# An antibody Fv against the acyl carrier protein of Segatella

The surface this antibody covers is a mostly helical stretch near the C-terminus of the Segatella acyl carrier protein, together with neighbouring loop residues. It is rich in aspartate and glutamate, with methionine, leucine and valine side chains lying among the charges. All structures and outcomes described here are computed predictions, and none has been measured in an experiment.

Target sequence: MEEKVIELIARVLNVPTTEIDMDTEIGEPDEWDSLHNVEIISQLEKEFNVKITSDMIMDLEDVSDIVSLIEDLTE

Starting design: VH: EVKLVESGGGLVQPGGSLSLSCAASGFTFDIWKMTWVRQPPGKALEWLALINLKKHGETTEYSASVKGRFTISRDNSQSILYLQMNALRAEDSATYYCTRVRFLTDVFGYWGQGTTLTVSS VL: DIQMTQSPASLSVSVGETVTITCRATKNINNRLAWYQQKQGRSPQLLVYAASKLEDGVPSRFSGSGSGTQFSLRINSLQSEDFGNYYCQHVDSLRSTFGGGTKLEIK

The predicted pose of the binder on its target:
Amino acid sequence: MEEKVIELIARVLNVPTTEIDMDTEIGEPDEWDSLHNVEIISQLEKEFNVKITSDMIMDLEDVSDIVSLIEDLTE
Amino acid sequence: EVKLVESGGGLVQPGGSLSLSCAASGFTFDIWKMTWVRQPPGKALEWLALINLKKHGETTEYSASVKGRFTISRDNSQSILYLQMNALRAEDSATYYCTRVRFLTDVFGYWGQGTTLTVSS
Amino acid sequence: DIQMTQSPASLSVSVGETVTITCRATKNINNRLAWYQQKQGRSPQLLVYAASKLEDGVPSRFSGSGSGTQFSLRINSLQSEDFGNYYCQHVDSLRSTFGGGTKLEIK
Repeated sequence: MEEKVIELIARVLNVPTTEIDMDTEIGEPDEWDSLHNVEIISQLEKEFNVKITSDMIMDLEDVSDIVSLIEDLTE
Repeated sequence: EVKLVESGGGLVQPGGSLSLSCAASGFTFDIWKMTWVRQPPGKALEWLALINLKKHGETTEYSASVKGRFTISRDNSQSILYLQMNALRAEDSATYYCTRVRFLTDVFGYWGQGTTLTVSS
Repeated sequence: DIQMTQSPASLSVSVGETVTITCRATKNINNRLAWYQQKQGRSPQLLVYAASKLEDGVPSRFSGSGSGTQFSLRINSLQSEDFGNYYCQHVDSLRSTFGGGTKLEIK
């Protein structure tokens, strides 16, 4: 799960996967602006066939939270 | 596949000590809260202890029934959850389960098969 | 800690009957309540979370209701595989309390 999420984020941000890890905070990399964040959420919904609500997004701090969220939603 | 396997149960005399282990696989261990729950034979489930995820400092919480006697800990490099049990009493005889706590709801979504502790003279 | 009082402690019923199990909290817990099923010799399995939301794969004959301090689990048209123990659980981010359990036996 971890690798899939990291690769997806790196692809949307158009950065090497080596620049994204589980501790990367949402919005901290310059490339991770509000437009790319919307696209990351959209691609996560498509890739994992899940629905991500605004209340869920408010609880997310870093990539590790995204991984835990997707695992919860795909159970 | 998420998998939790408890081990280390057995027979112990009152006042003795025992350490339980829970081997975790199929998920990134250090980003999840983990907990221990016990069940005496024929009795109800009882939550015992929780350890927080790595980024939240692996802080711990205990039920009043075990606080001061039991210690929950984790080894994130090996993906193992521990329960150190000291000053054991007959009422600690139970099946012990480890569980993974869900991120959004805090319900216990994954359970191991349990390991059995008997405290008897 | 919040105490959970679960009733009845046991039920002896026939296949096809409808049963209701109740759980009372000592103070308002909003919807932070789960229900688990435990068959003999097995680990507990989650049935309901957030008081009324059914876990994926759980038959629709199960339903949870309630909020605040009073909660119920209802099983319509009981099946032979539904016999076992049922537990309610108050959940919080750091702590948890289970009810005393309900043993559901075949009559």

Residues are numbered sequentially along each chain, not by an antibody numbering scheme.

At the start, the heavy chain does nearly all the touching. In CDR-H1, Thr28 hydrogen-bonds to target Glu2, Ile31 rests against target Met22, Ser64 and Val67, and Trp32 covers target Ser68 and Glu71. In CDR-H2, Lys55 forms salt bridges with target Glu61, Asp62 and Asp65. CDR-H3 sets Phe103 and Leu104 on the patch around target Leu69, while its Arg100 and Arg102 face the acidic end of the target. Light-chain Glu55 sits near a like charge, target Glu75.

Each step makes one change to the best design so far and is judged against it.

## CDR-H2 and the CDR-H3 contacts

The first step puts tyrosine in place of heavy-chain His56, a CDR-H2 residue with no stable contact to the target. This is expected to hurt badly. The complex can no longer be modelled with confidence, so there are no contacts to explain the loss, and His56 stays.

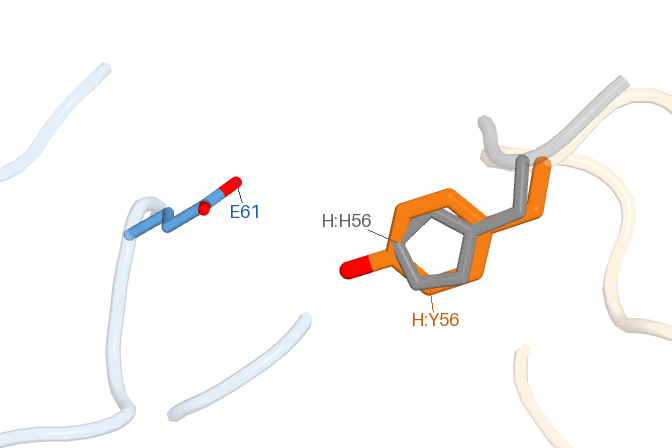
Tyrosine (orange) in place of heavy-chain His56 (gray), with target Glu61 in blue. Only one of the repeated predictions is pictured each time, with dashes for its possible hydrogen bonds; some don't hold up in repeat predictions, and the text doesn't count them.

Next comes arginine in place of heavy-chain Tyr110, which lies against target Glu75 at the end of CDR-H3. The change is expected to hurt and is dropped. Arginine keeps the contact and adds a salt bridge to Glu75, but among other shifts, heavy-chain Arg100 loses its bridge to target Glu71 and heavy-chain Phe103 loses its backbone hydrogen bond to target Asp72. The new charge pair may cost more nearby than it brings.

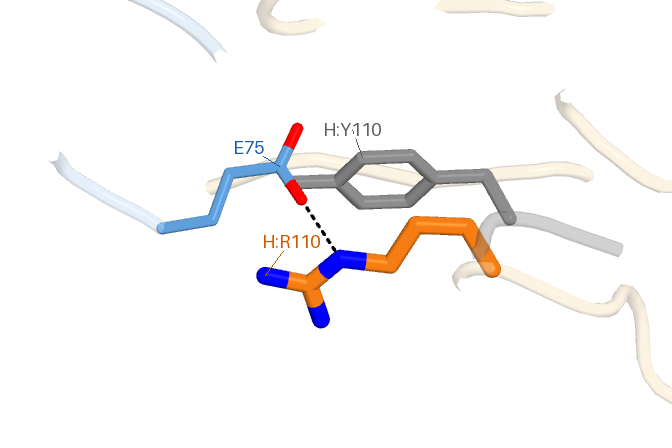
Arginine in place of heavy-chain Tyr110, beside target Glu75.

Heavy-chain Phe103 presses against target Leu60, Asp65, Ser68 and Leu69, and its backbone bonds to target Asp72. Leucine in place of Phe103 is expected to hurt severely, and the starting design stands. No reliable binding arrangement emerges. Since leucine is also hydrophobic, the position probably depends on shape as well as nonpolar character.

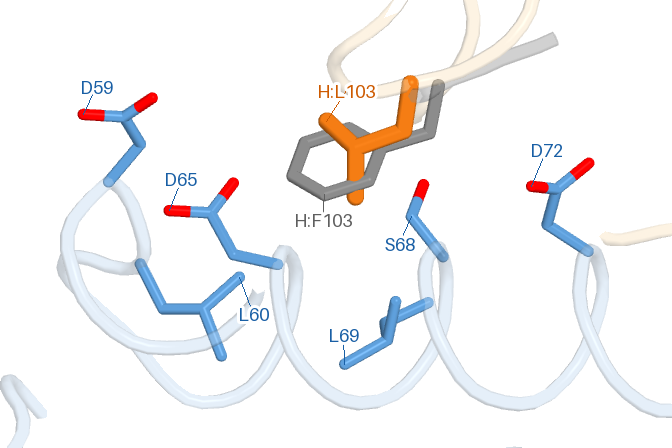
Leucine in place of heavy-chain Phe103, among target Asp59, Leu60, Asp65, Ser68, Leu69 and Asp72.

The neighbouring heavy-chain Arg102 lies along target Asp72 and forms a salt bridge with target Glu75. With alanine in its place, the expected harm is large, and the change is discarded. The antibody's position becomes uncertain, plausibly because a methyl group offers neither the reach nor the positive charge to engage those carboxylates.

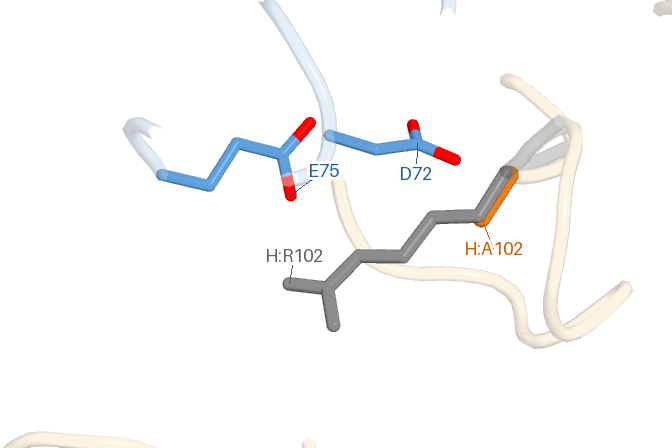
Alanine in place of heavy-chain Arg102, overlaid on the earlier design's pose with target Asp72 and Glu75.

## CDR-H1 and CDR-H2 along the acidic surface

This step tries tryptophan in place of heavy-chain Phe27, a CDR-H1 residue that only grazes target Glu71. It is expected to hurt a great deal, so phenylalanine remains. The prediction settles on no dependable complex. An aromatic residue here often tucks into the antibody and supports CDR-H1, and a larger ring might disturb that fit.

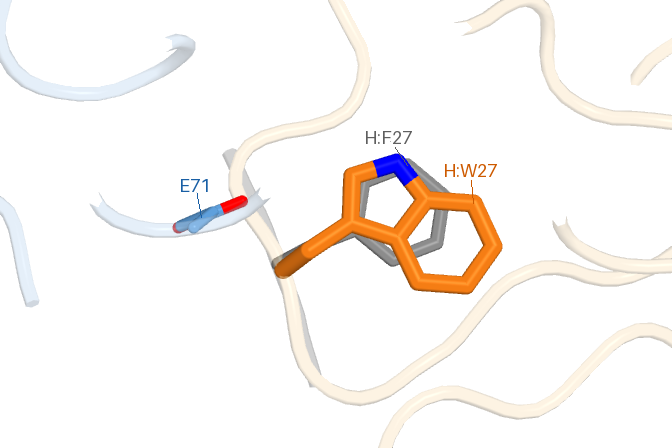
Tryptophan in place of heavy-chain Phe27, near target Glu71.

Further along the loop, arginine goes in place of heavy-chain Trp32, whose ring covers target Ser68 and Glu71. This is expected to help, and Arg32 becomes part of the best design so far. Arginine still lies against Ser68, hydrogen-bonds to its backbone, and forms salt bridges with target Glu71 and Asp72. Heavy-chain Thr28 switches its hydrogen bonding from target Glu2 to Glu71, while heavy-chain Arg100 gives up its bridge to Glu71. The likely advantage is that arginine's long stem preserves packing while its charged tip complements acids that a neutral ring cannot.

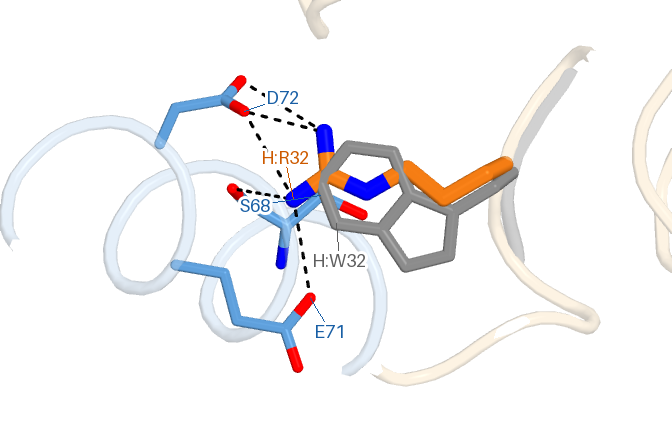
Arginine in place of heavy-chain Trp32, with target Ser68, Glu71 and Asp72.

With Arg32 present, tyrosine is tried again in place of heavy-chain His56, which still has no lasting target contact. This time it is expected to make little difference, and it is not kept. The tyrosine hydrogen-bonds to target Glu61, but a bond at the rim may do little more than replace one to water. The contrast with the first step shows that a change's effect can depend on the rest of the design.

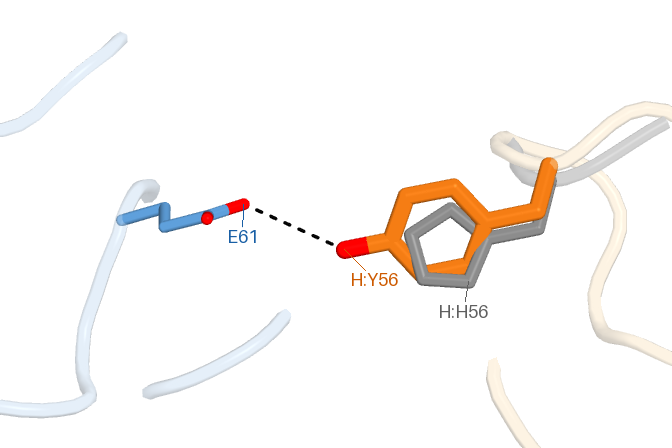
Tyrosine in place of heavy-chain His56, beside target Glu61.

Heavy-chain Phe27 now brushes target Glu71 and Glu75. Putting arginine in its place is expected to hurt greatly, and the change is set aside. The arginine forms a salt bridge with target Glu3, near the N-terminus, while heavy-chain Thr28 loses its backbone bond to target Glu71 and heavy-chain Ile31 leaves target Ser68. CDR-H1 seems to be drawn out of position, at a cost that new polar contacts elsewhere do not repay.

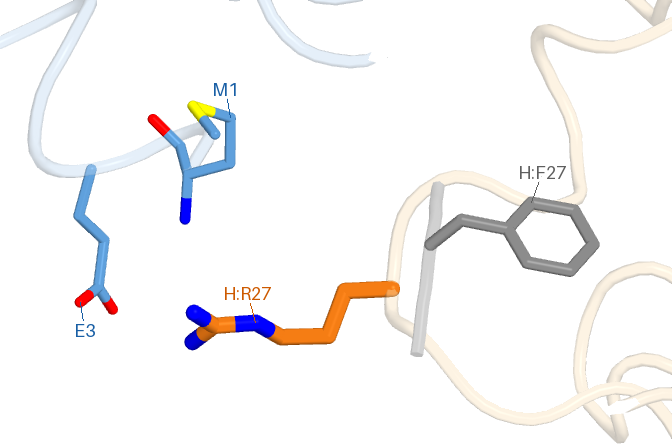
Arginine in place of heavy-chain Phe27, with target Met1 and Glu3 and the old binder overlaid on the new pose.

## The Leu69 patch and the acids around it

The next change is isoleucine in place of heavy-chain Phe103, which still contacts target Leu60, Asp65, Ser68 and Leu69 and bonds through its backbone to Asp72. It is expected to help, so Ile103 is carried forward with Arg32. Isoleucine keeps all those partners. Around it, heavy-chain Ile31 gains contact with target Ser64 and heavy-chain Leu104 with target Leu60, although heavy-chain Tyr110 leaves target Glu75 and heavy-chain Arg32 loses its hydrogen bond to Ser68. A compact side chain branched at the beta carbon may seat the loop better. Leucine branches further out, but it was tried alongside Trp32, so that comparison is imperfect.

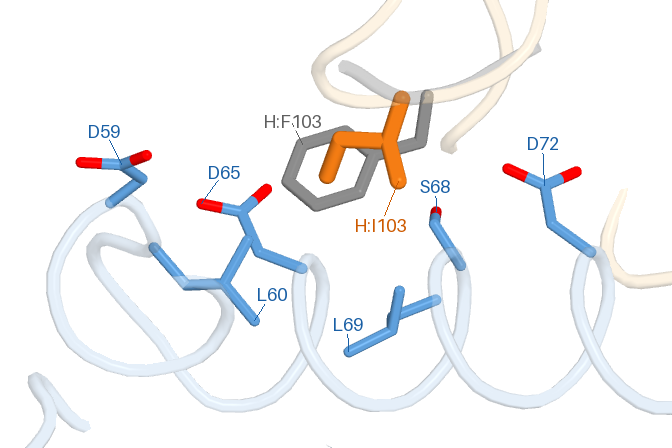
Isoleucine in place of heavy-chain Phe103, among target Asp59, Leu60, Asp65, Ser68, Leu69 and Asp72.

Back in CDR-H1, glutamate goes in place of heavy-chain Phe27, which makes only glancing contact with target Glu71. The expectation is that this hurts, and Phe27 is retained. The new carboxylate lies against target Glu2, a like charge, and heavy-chain Thr28 and Ile31 lose the same contacts as with arginine here. Repulsion may contribute, but harm from both charges suggests that the missing phenyl ring matters in itself.

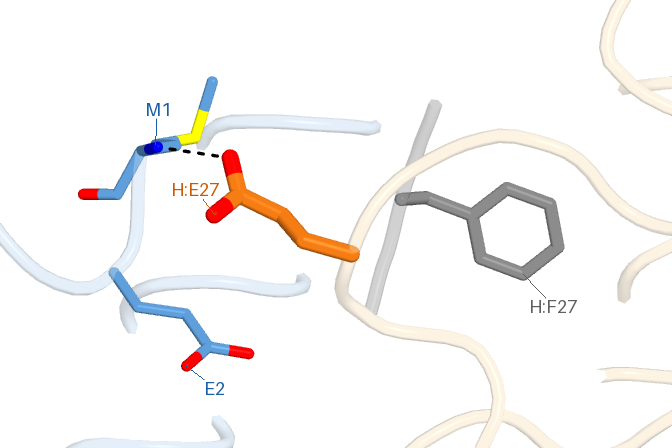
Glutamate in place of heavy-chain Phe27, with target Met1 and Glu2 and the old binder overlaid on the new pose.

At the base of CDR-H3, heavy-chain Arg100 now forms a salt bridge with target Asp72. Leucine in place of Arg100 is expected to hurt sharply and is not adopted. The model cannot place the antibody reliably. Removing the positive charge probably leaves a cluster of target acids short of a partner.

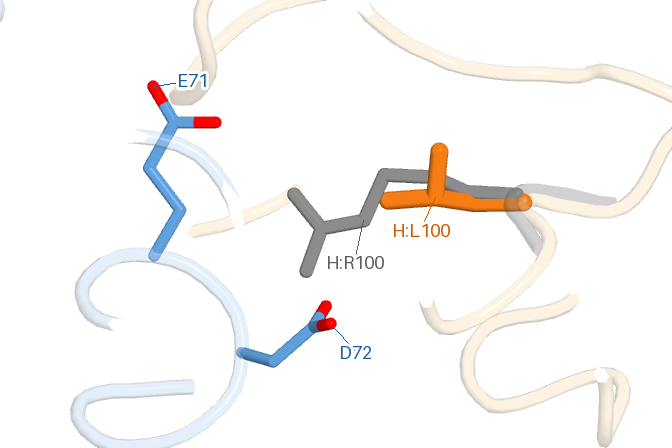
Leucine in place of heavy-chain Arg100, overlaid on the earlier design's pose with target Glu71 and Asp72.

## The loops facing the target's C-terminal stretch

In the best design so far, heavy-chain Tyr110 has no consistent contact with the target. Valine in its place is expected to help, and Val110 joins Arg32 and Ile103. The valine rests against target Glu75. The backbone of heavy-chain Ile31 gains a hydrogen bond to target Ser68, and heavy-chain Arg100 bonds to the backbone of target Glu71. A short side chain may let the surfaces settle together more closely than tyrosine or arginine allows.

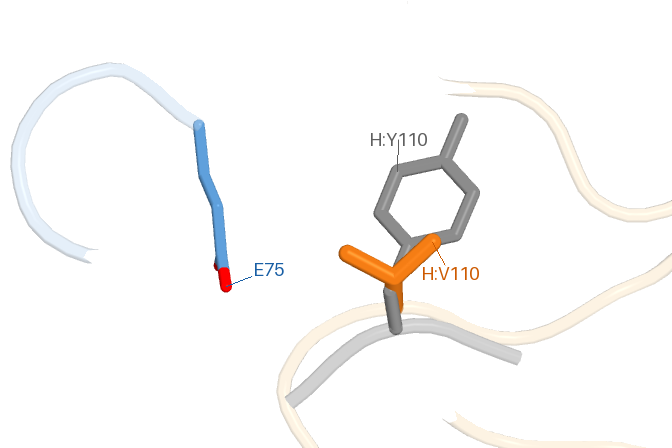
Valine in place of heavy-chain Tyr110, beside target Glu75.

Valine is then tried in place of heavy-chain Ile103, which at this point touches target Asp65, Ser68 and Leu69 and keeps its backbone bond to Asp72. This is expected neither to help nor to hurt appreciably, and isoleucine stays. Valine loses the Asp65 contact but holds the rest, consistent with beta branching mattering more than isoleucine's extra carbon.

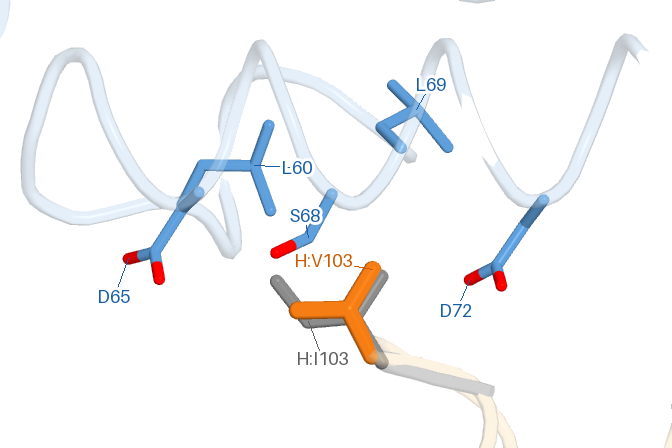
Valine in place of heavy-chain Ile103, with target Leu60, Asp65, Ser68, Leu69 and Asp72.

Another step places proline at the position of heavy-chain Phe27, still just within reach of target Glu71. The change is expected to hurt considerably and is rejected. No trustworthy complex is predicted. Proline removes the aromatic ring and restricts the backbone, and either effect could distort CDR-H1.

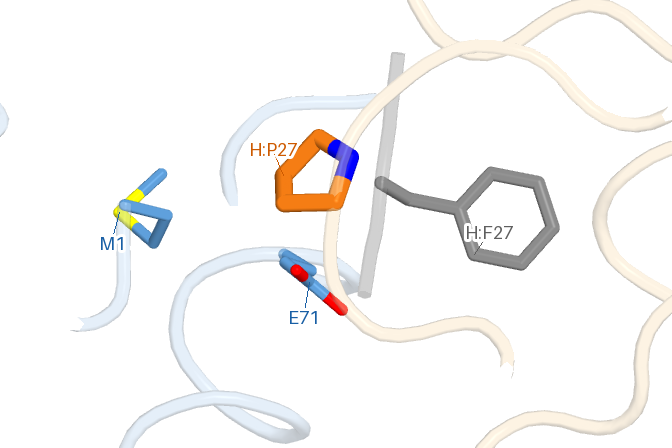
Proline in place of heavy-chain Phe27, overlaid on the earlier design's pose with target Met1 and Glu71.

Aspartate in place of heavy-chain Arg102 reverses the charge of a residue that lies along target Asp72 and pairs with target Glu75. This is expected to hurt badly, so arginine remains. The aspartate still touches Asp72, now acid against acid, and the salt bridge is gone. Heavy-chain Val110 also loses Glu75, and heavy-chain Arg100 loses its bond to the target Glu71 backbone. Together with the alanine result, this points to a need for a long, positive side chain.

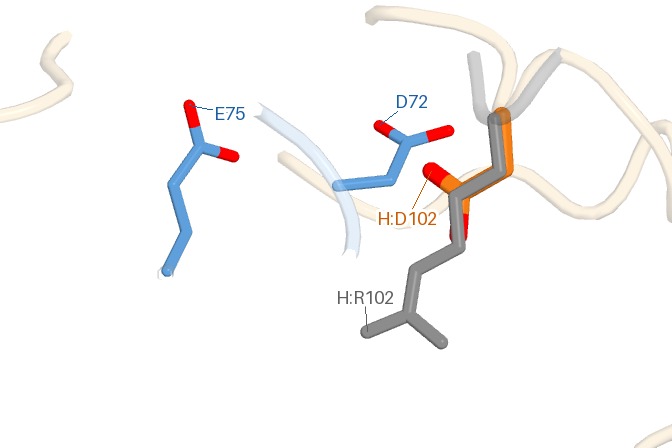
Aspartate in place of heavy-chain Arg102, with target Asp72 and Glu75.

Heavy-chain Gly109, in CDR-H3, only skims target Glu75. Aspartate in place of Gly109 is expected to hurt severely, and glycine is kept. The binding arrangement becomes uncertain, so contacts cannot supply the cause. Repulsion from the target's acids is plausible, as is a loop that needs glycine's small size or flexibility.

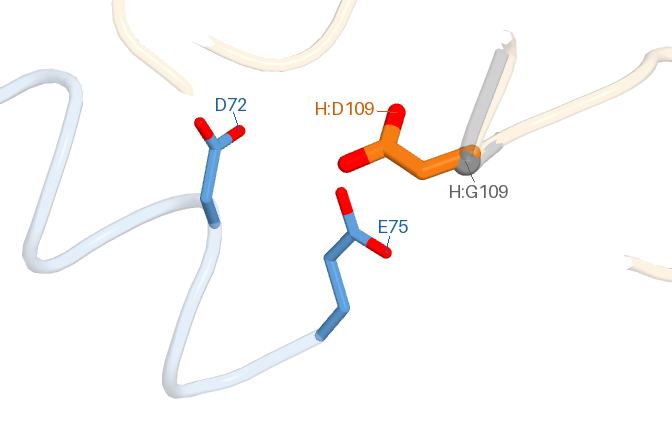
Aspartate in place of heavy-chain Gly109, overlaid on the earlier design's pose with target Asp72 and Glu75.

Heavy-chain Arg32 lies against target Ser68 and forms salt bridges with target Glu71 and Asp72. Tyrosine in its place is expected to hurt a great deal, and Arg32 stays. The variant has no well-defined position on the target. Like the original tryptophan, tyrosine cannot form those salt bridges, which supports the inference that charge is what favors arginine here.

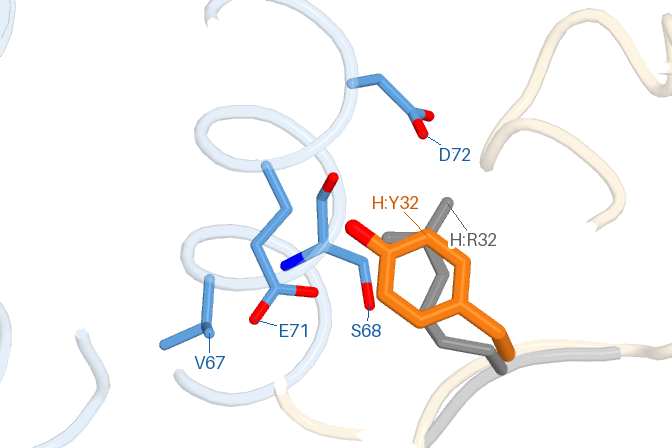
Tyrosine in place of heavy-chain Arg32, overlaid on the earlier design's pose with target Val67, Ser68, Glu71 and Asp72.

## The interface as a whole

The best design overall carries three heavy-chain changes: arginine in place of Trp32, isoleucine in place of Phe103 and valine in place of Tyr110. Together they are expected to help greatly relative to the start, and the interface is predicted with confidence.

Final design: VH: EVKLVESGGGLVQPGGSLSLSCAASGFTFDIRKMTWVRQPPGKALEWLALINLKKHGETTEYSASVKGRFTISRDNSQSILYLQMNALRAEDSATYYCTRVRILTDVFGVWGQGTTLTVSS VL: DIQMTQSPASLSVSVGETVTITCRATKNINNRLAWYQQKQGRSPQLLVYAASKLEDGVPSRFSGSGSGTQFSLRINSLQSEDFGNYYCQHVDSLRSTFGGGTKLEIK

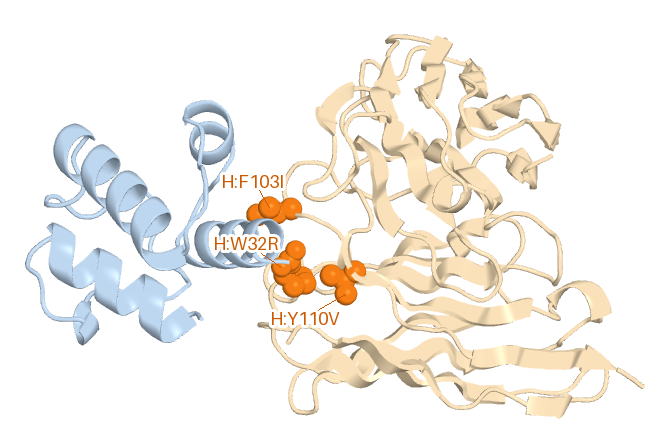
The whole final complex, with the target in pale blue, the binder in pale orange and the side chains that differ from the start as orange spheres.

Above all, the predictions favor long, positive side chains facing target Glu71, Asp72 and Glu75, supplied by heavy-chain Arg32, Arg100 and Arg102. Beside these, they favor compact, beta-branched hydrophobic residues: isoleucine or valine at heavy-chain position 103, over target Ser68 and Leu69, and valine at heavy-chain position 110, against target Glu75. Heavy-chain Thr28, Ile31, Lys55 and Leu104 complete the modelled interface, though no step tests them.

The predictions also favor keeping heavy-chain Phe27 and Gly109, which hardly touch the target but may shape their loops. They argue against adding acids near this acidic surface, or trading the central arginines for neutral residues. Nor is positive charge welcome everywhere: arginine at heavy-chain position 27 or 110 gains a salt bridge and is still expected to hurt, so a new contact is best judged together with what happens to those around it.